User: The target is a PqqD family peptide modification chaperone from an Actinomycetes bacterium: MNTWKADDIPAASRQAAVAGEYGRYALLNLGDLAAPPLILRDTAGQLWELIDGRRTVSELVGVVADLFGVEAEDVEGRVVEFLGELEALGLVSAA

The starting binder is a nanobody: QVQLVESGGGLVQPGRSLRLSCAASGYTLSLSDVAWYRQAPGKQRELVASINFIDITDYADSVKGRFTISRDNGKNTVYLQMNSLKPEDTAVYYCNVRSPDYWGQGTQVTVSS

Co-folded model of the target and the binder:
């Protein structure tokens, strides 16, 4: 597995089923139906909304930093870690 | 089946430190916005510190500079490091997950000479 790079564009995986709205989402990897759905709420749900297949990692980090009034370097590590977690679950891939 | 269990409370002298732990079972804290609240007898429950999913923290003015909230995702645990404790920090401390609204049973912190 490769580390997510600034110019990568994360998007929902083709096999991800998504239900929900407005900061609350249930995500299911249709290729692994034994796994329970991943539930994203609050800040994690907001971040999921920004993973739209149109933003680079760099742009995503910038939007998150702006939303919380902090510098990109303060949140970049956690954003990249989250993308890695979702990729490991088969829920996100590079577009 | 979600359980939040606080621990690490106790009786300490002013100026000393304590580290509170909030361990979760049946729920993943690494994907959650988590907070510590406290309630002294006869007082309203008040927010002490919070940490959101992306590790942005916030603190009540009364504890800023003395308390630190942190997360260990490998242990599914959130901590509150409390330094330079004062008698006014005496309270039951509760761990909270905002959505859904889960609370622990609380752990007593008593700061007394």
């Amino acid at each position: 597995m490769n580390t997510w790079k600034a110019d990568d564009i994360p998007a929902a995986s083709r096999q991800a089923a998504v239900a929900g709205e407005y900061g609350r989402y249930a995500l299911l990897n249709l290729g692994d139906l034994a796994a329970p759905p991943l539930i994203l709420r609050d800040t994690a749900g907001q971040l999921w909304e920004l993973i739209d297949g149109r933003r680079t990692v760099s742009e995503l980090v910038g939007v998150v930093a702006d939303l919380f009034g902090v510098e990109a370097e303060d949140v970049e590590g956690r954003v990249v870690e989250f993308l890695g977690e979702l990729e490991a679950l088969g829920l996100v891939s590079a577009a | 089946q979600v359980q939040l269990v606080e621990s690490g409370g106790g009786l300490v002298q002013p100026g000393r430190s304590l580290r509170l732990s909030c361990a979760a079972s049946g729920y993943t804290l690494s994907l959650s916005d988590v907070a510590w609240y406290r309630q002294a007898p006869g007082k309203q429950r008040e927010l002490v510190a919070s940490i959101n999913f992306i590790d942005i923290t916030d603190y009540a003015d009364s504890v800023k500079g003395r308390f630190t909230i942190s997360r260990d995702n490998g242990k599914n645990t959130v901590y509150l490091q409390m330094n330079s404790l004062k008698p006014e920090d005496t309270a039951v401390y509760y761990c909270n997950v905002r959505s859904p609204d889960y609370w622990g049973q609380g752990t007593q912190v008593t700061v007394s000479s």

Where do they meet?

Expert: Numbering each chain sequentially, the binder's CDR2 lies against a largely hydrophobic helical surface including target Thr43, Leu47, Phe68 and Val75. CDR1 reaches target Leu38, Thr43 and Phe82, and CDR3 meets the loop bearing Arg41 and Asp42. All structures and binding outcomes here are computed, with no experiment behind them.

User: Is the R98Y variant a stronger or weaker binder than its parent, the best design so far?

Expert: Neither; it is predicted to be about on par, so the parent stays. In CDR3, Arg98 rests against target Asp42, whereas tyrosine leans on Arg41, which binder Ser99 stops touching. One contact seems to replace another.

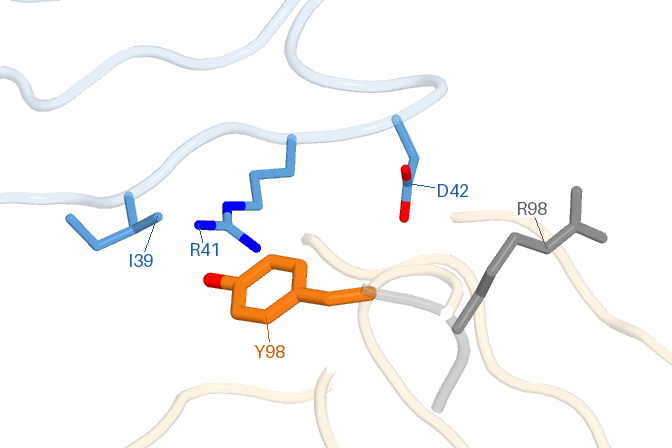
R98Y near target Ile39, Arg41 and Asp42, with the old side chain gray, the new one orange and target residues blue. Only one of the repeated predictions is pictured each time, with dashes for its possible hydrogen bonds; the text counts only contacts that most of the models share.

User: What does D33L+R98Q do to complex formation?

Expert: It is predicted to be disfavoured, and no reliable binding arrangement emerges. The parent's Asp33 hydrogen-bonds to target Thr43's side chain and backbone, which leucine's side chain cannot do. That may matter, but Arg98 changes too.

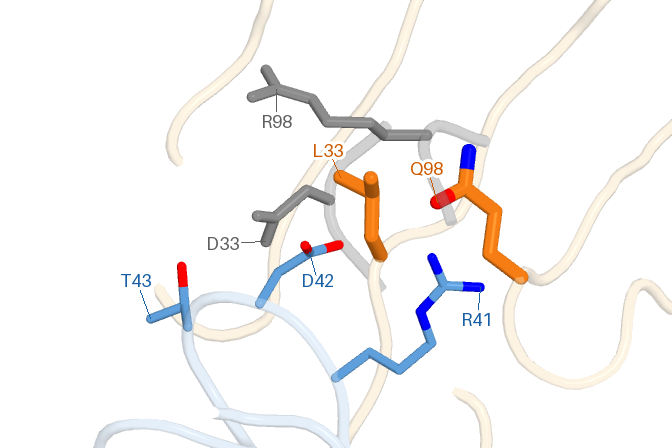
D33L+R98Q with target Arg41, Asp42 and Thr43.

User: Would N52S+I54L be worth keeping?

Expert: Not especially; predicted binding barely changes. In CDR2, the shorter Ser52 only grazes target Thr43, which asparagine lay against. Leu54 picks up Thr43 and keeps Phe68 and Arg78, but leaves Val75.

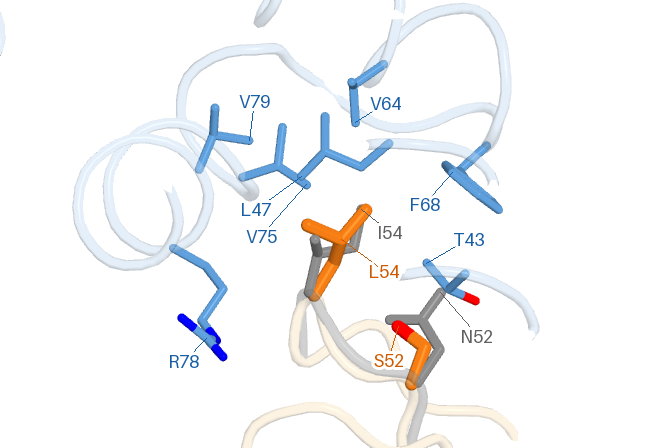
N52S+I54L with target Thr43, Phe68, Val75 and Arg78.

User: Is I54L alone stronger or weaker?

Expert: Stronger, by prediction, and it becomes the parent. Leucine trades target Val75 for Thr43 and Val64. Branching farther from the backbone, it may fit this hydrophobic surface better. The comparison suggests that Ser52 cancels the gain.

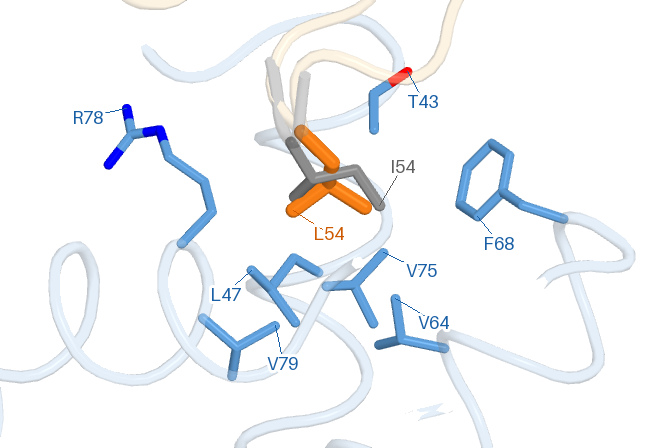
I54L with target Thr43, Val64, Phe68 and Val75.

User: How does R98S affect complex formation?

Expert: It is predicted to be disfavoured. Serine hydrogen-bonds to target Asp42, which arginine only brushes in this parent, but binder Ile56 loses target Val75. The new bond apparently does not compensate.

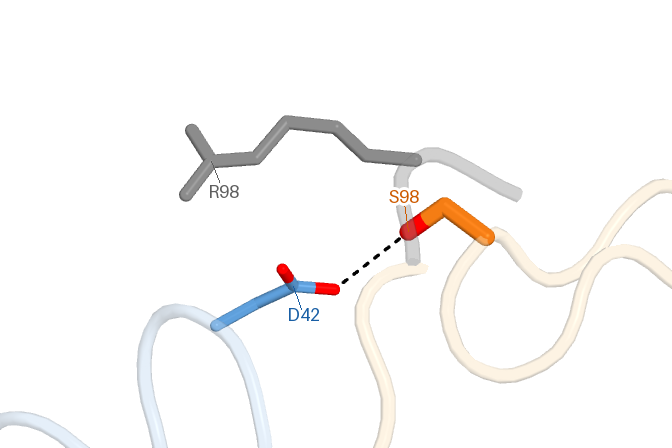
R98S beside target Asp42.

User: Is F53M worth adopting?

Expert: Yes, predicted binding improves, and it is carried forward. Methionine keeps phenylalanine's contacts with target Thr43, Ala44, Leu47 and Phe82 and its backbone hydrogen bond to Arg78, though it no longer lies against that arginine. Binder Leu54 shifts from Arg78 to Leu47, so a flexible chain may let its neighbour settle in.

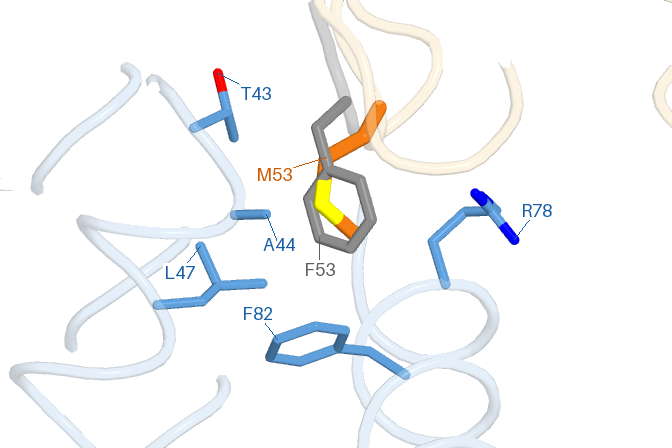
F53M with target Thr43, Ala44, Leu47, Arg78 and Phe82.

User: Does L54F+I56V bind more strongly than the parent?

Expert: No, it is predicted to be weaker. Phe54 reaches target Arg78 and Val79 but loses Leu47. The smaller Val56 gives up Val75 and only skims Phe68 and Val70. Either change could loosen the hydrophobic fit.

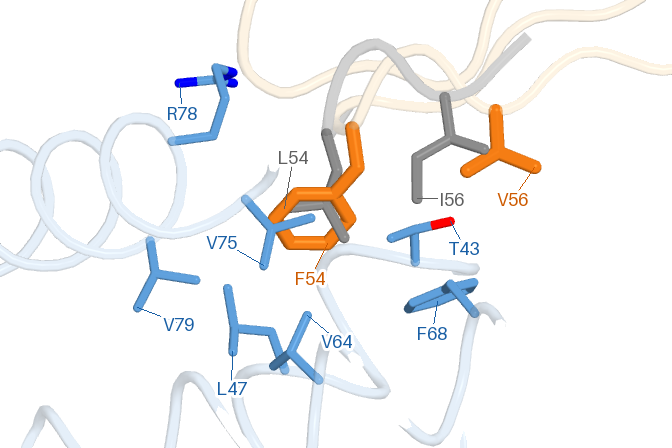
L54F+I56V with target Leu47, Phe68, Val75, Arg78 and Val79.

User: What happens to complex formation with D33G?

Expert: It is predicted to be disfavoured. Glycine loses both hydrogen bonds to target Thr43, and binder Asn52 loses that residue too. Those bonds seem to outweigh any repulsion between Asp33 and the target's nearby Asp42.

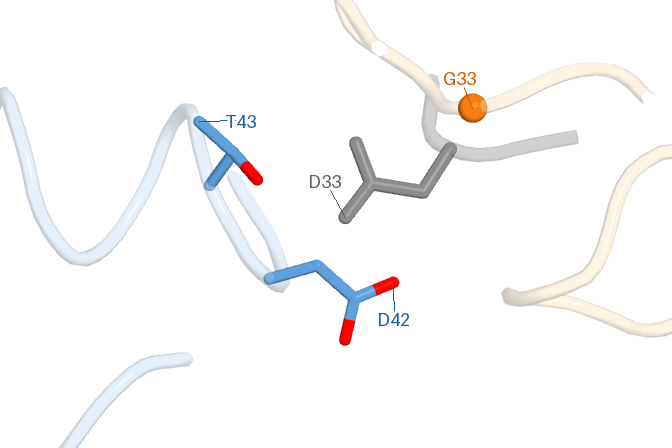
D33G with target Asp42 and Thr43.

User: Would L31M+R98I be worth keeping?

Expert: Yes, modelled binding improves, making this the parent. In CDR1, the longer Met31 retains target Leu38 and Phe82 and adds Glu85. Ile98 hardly reaches target Asp42, giving up the salt bridge that arginine makes in the preceding parent. That bridge appears dispensable, though neither substitution can be credited alone.

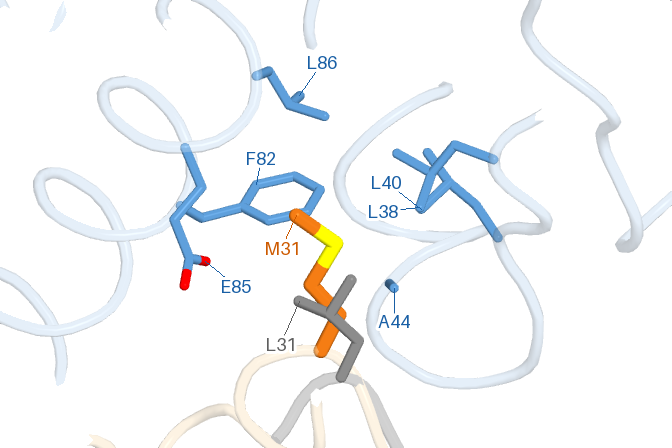
L31M with target Leu38, Phe82 and Glu85.

User: Is N52Q stronger or weaker?

Expert: Weaker, in the prediction. Glutamine keeps the amide but is one carbon longer, and meets target Phe68 instead of Thr43. Length seems to matter here.

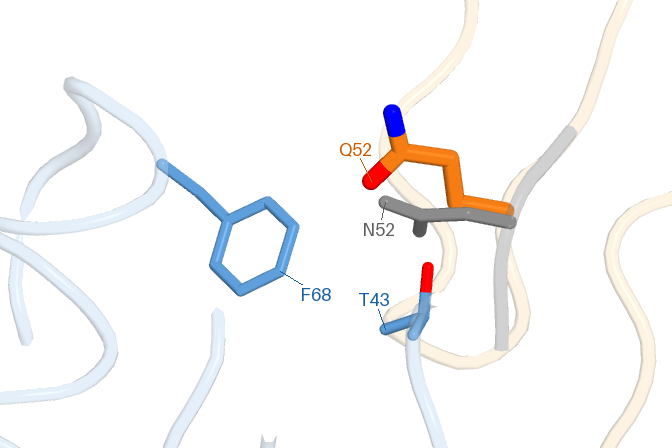
N52Q with target Thr43 and Phe68.

User: And complex formation with N52F?

Expert: It is predicted to be strongly disfavoured. Phenylalanine loses target Thr43 and finds no lasting partner, while binder Asp33 loses its bond to the Thr43 backbone. The ring probably disturbs this polar arrangement.

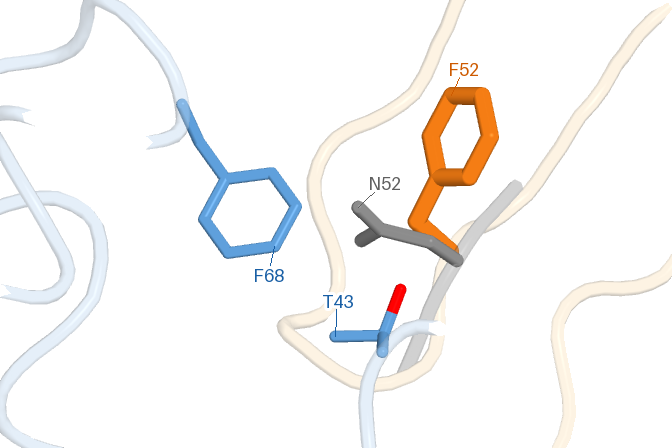
N52F with target Thr43 and Phe68.

User: Is M31L+M53W worth adopting?

Expert: No, predicted binding declines sharply. Leu31 touches the same residues as methionine. Trp53 adds target Val64, Val79 and hydrogen bonds to Thr43 and Arg78, and binder Tyr27 and Asp33 find new partners. However, binder Asp33 and Asn52 both lose Thr43. The bulky ring may displace them, although it is not tested alone.

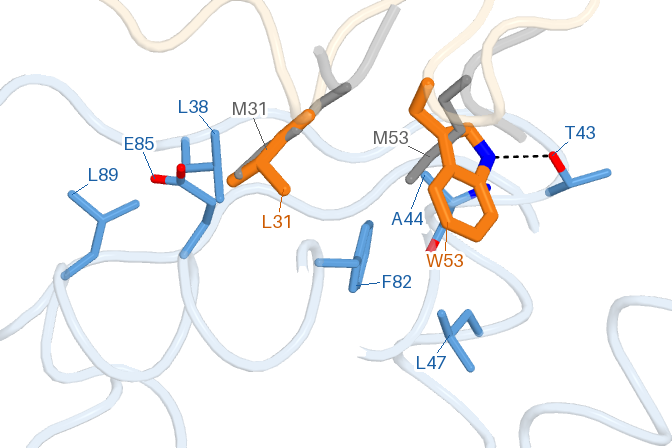
M31L+M53W with target Leu38, Thr43, Leu47 and Phe82.

User: How does L54P+P100S compare in strength?

Expert: It is predicted to be far weaker. Pro54 keeps target Phe68 and Val75 but loses Thr43, Leu47 and Val64. Ser100, like proline before it, is marginal against target Arg41. Lost hydrophobic coverage at 54 is the likelier cause.

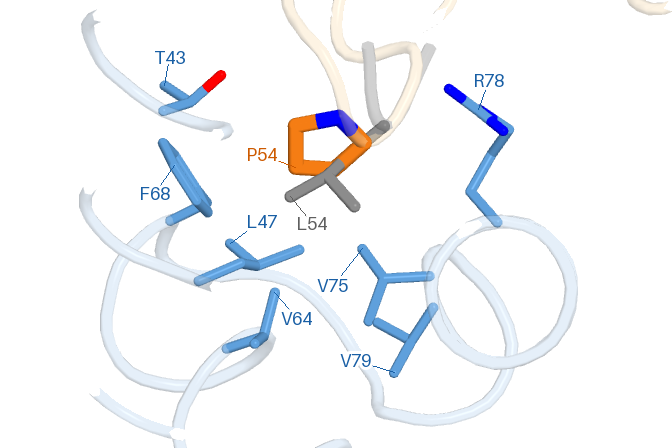
L54P with target Thr43, Leu47, Val64, Phe68 and Val75.

User: Does M31F+S99A favour complex formation?

Expert: No, the prediction disfavours it. Phe31 adds target Leu40 and Leu89. Ala99 loses serine's hydrogen bond and contact with target Arg41, bonding through its backbone to Asp42 instead. Losing Arg41 may be costly, or the ring may fit poorly despite touching more.

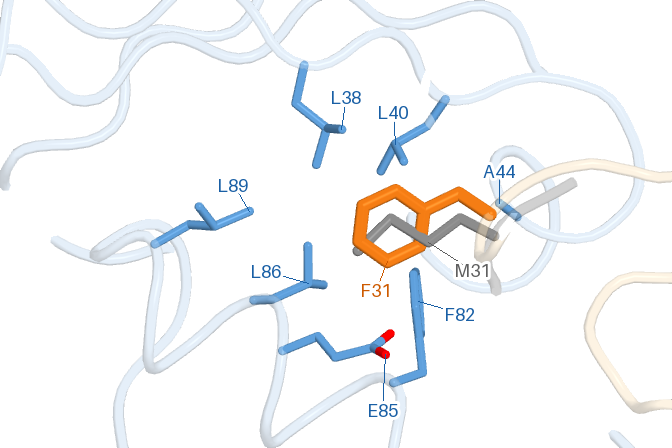
M31F with target Leu38, Leu40, Phe82, Glu85 and Leu89.

User: Would S30L+D33T be worth keeping?

Expert: No, predicted binding falls steeply, with no dependable placement on the target. In the parent, Ser30 hydrogen-bonds to target Glu85 and Asp33 to Thr43. Leucine has no hydroxyl and threonine no carboxylate, so both attachments may suffer.

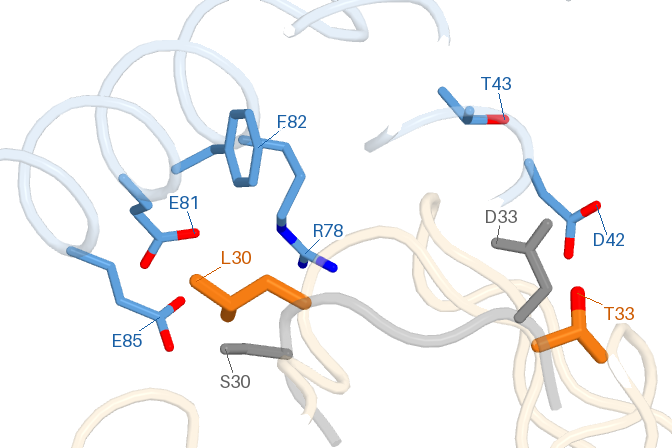
S30L+D33T with target Asp42, Thr43 and Glu85.

User: Is I98M stronger or weaker?

Expert: Neither; it is predicted to be about level, so Ile98 stays. Both side chains only brush target Asp42, and a new hydrogen bond from binder Ser99 to that residue brings no evident benefit.

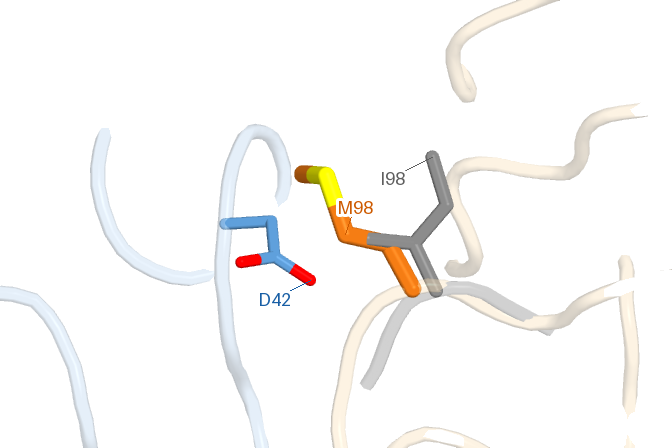
I98M beside target Asp42.

User: What does V34I+S99W do to complex formation?

Expert: It is predicted to be favoured, and both substitutions are carried forward. Trp99 gives up serine's hydrogen bond to target Arg41 but lies against both Arg41 and Ile39, plausibly because a broad ring suits arginine and nonpolar neighbours. Residue 34 makes no persistent target contact either way, though it could help indirectly.

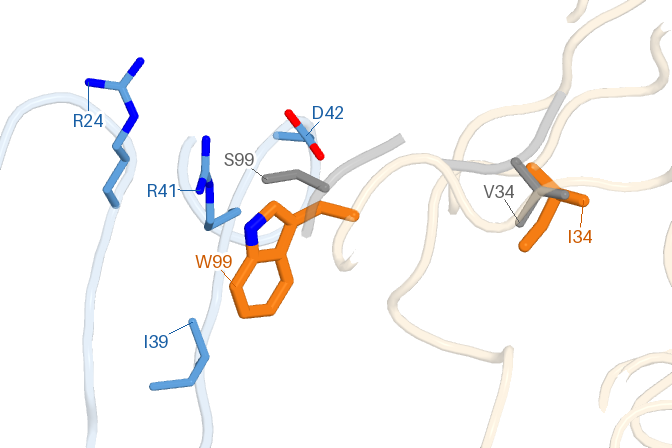
V34I+S99W with target Ile39, Arg41 and Asp42.

User: Is N52A+L54I worth adopting?

Expert: No, predicted binding drops greatly. Ala52 scarcely reaches target Thr43, and Ile54 loses Val64. Binder Asp33 loses its bond to the Thr43 backbone, and binder Asp55 its salt bridge with target Arg78. New backbone hydrogen bonds to Arg78 apparently cannot make up for this.

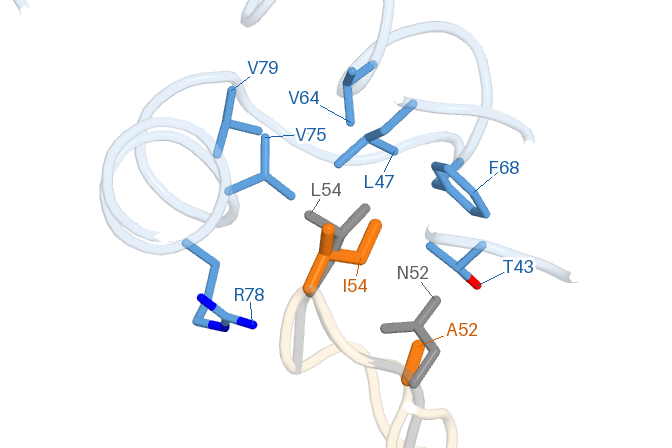
N52A+L54I with target Thr43, Val64 and Arg78.

User: Is S30A+D33L stronger or weaker?

Expert: Far weaker, by prediction. Ala30 loses the hydrogen bond to target Glu85, and Leu33 loses those to Thr43. Binder Asn52 gains one to Thr43, seemingly too little to replace them.

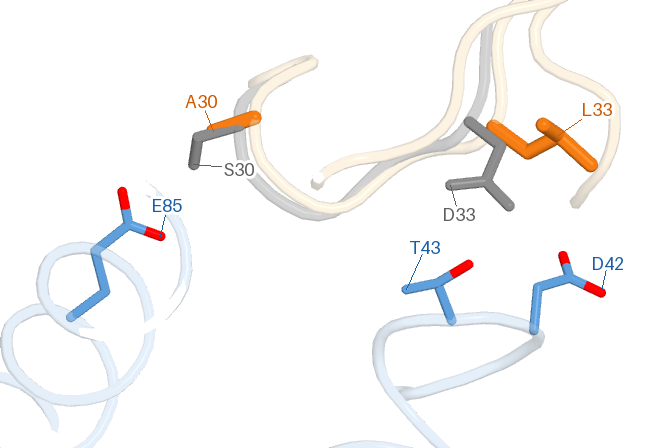
S30A+D33L with target Asp42, Thr43 and Glu85.

User: Which design comes out best?

Expert: The one carrying L31M+V34I+F53M+I54L+R98I+S99W, predicted to bind far better than the start, with a confidently modelled interface: QVQLVESGGGLVQPGRSLRLSCAASGYTLSMSDIAWYRQAPGKQRELVASINMLDITDYADSVKGRFTISRDNGKNTVYLQMNSLKPEDTAVYYCNVIWPDYWGQGTQVTVSS

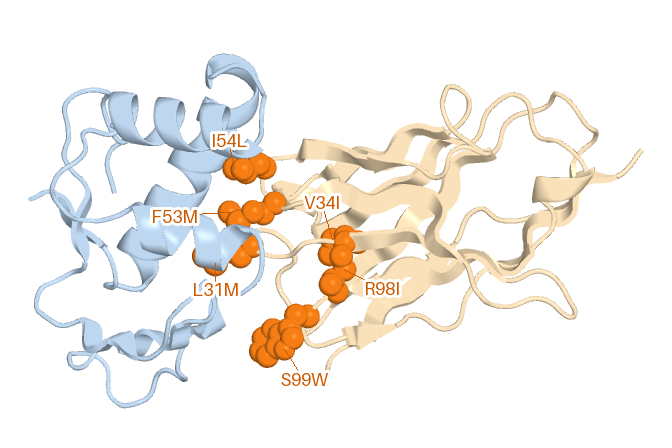
The final complex, with the target pale blue, the binder pale orange and side chains that differ from the start as orange spheres.

User: So what does this target want from a binder?

Expert: The predictions favour nonaromatic hydrophobic side chains in CDR2: Met53 against target Ala44, Leu47 and Phe82, Leu54 against Leu47, Val64, Phe68 and Val75, and Ile56 against Phe68 and Val70. They also favour Asp33 and Asn52 holding target Thr43.

Around this core, binder Ser30 hydrogen-bonds to target Glu85, and Asp55 pairs with Arg78. Met31 over target Leu38 and Phe82 and Trp99 over Ile39 and Arg41 look suitable, though each arrives with another substitution. Position 98 tolerates several larger side chains but fares worse with serine.

The predictions argue against replacing Asp33, resizing Asn52 or putting proline at 54. Variants introducing aromatic rings at 31, 53 or 54 also fare worse, although all are paired changes. Extra contacts offer no assurance of better predicted binding, especially when the hold on target Thr43 is lost.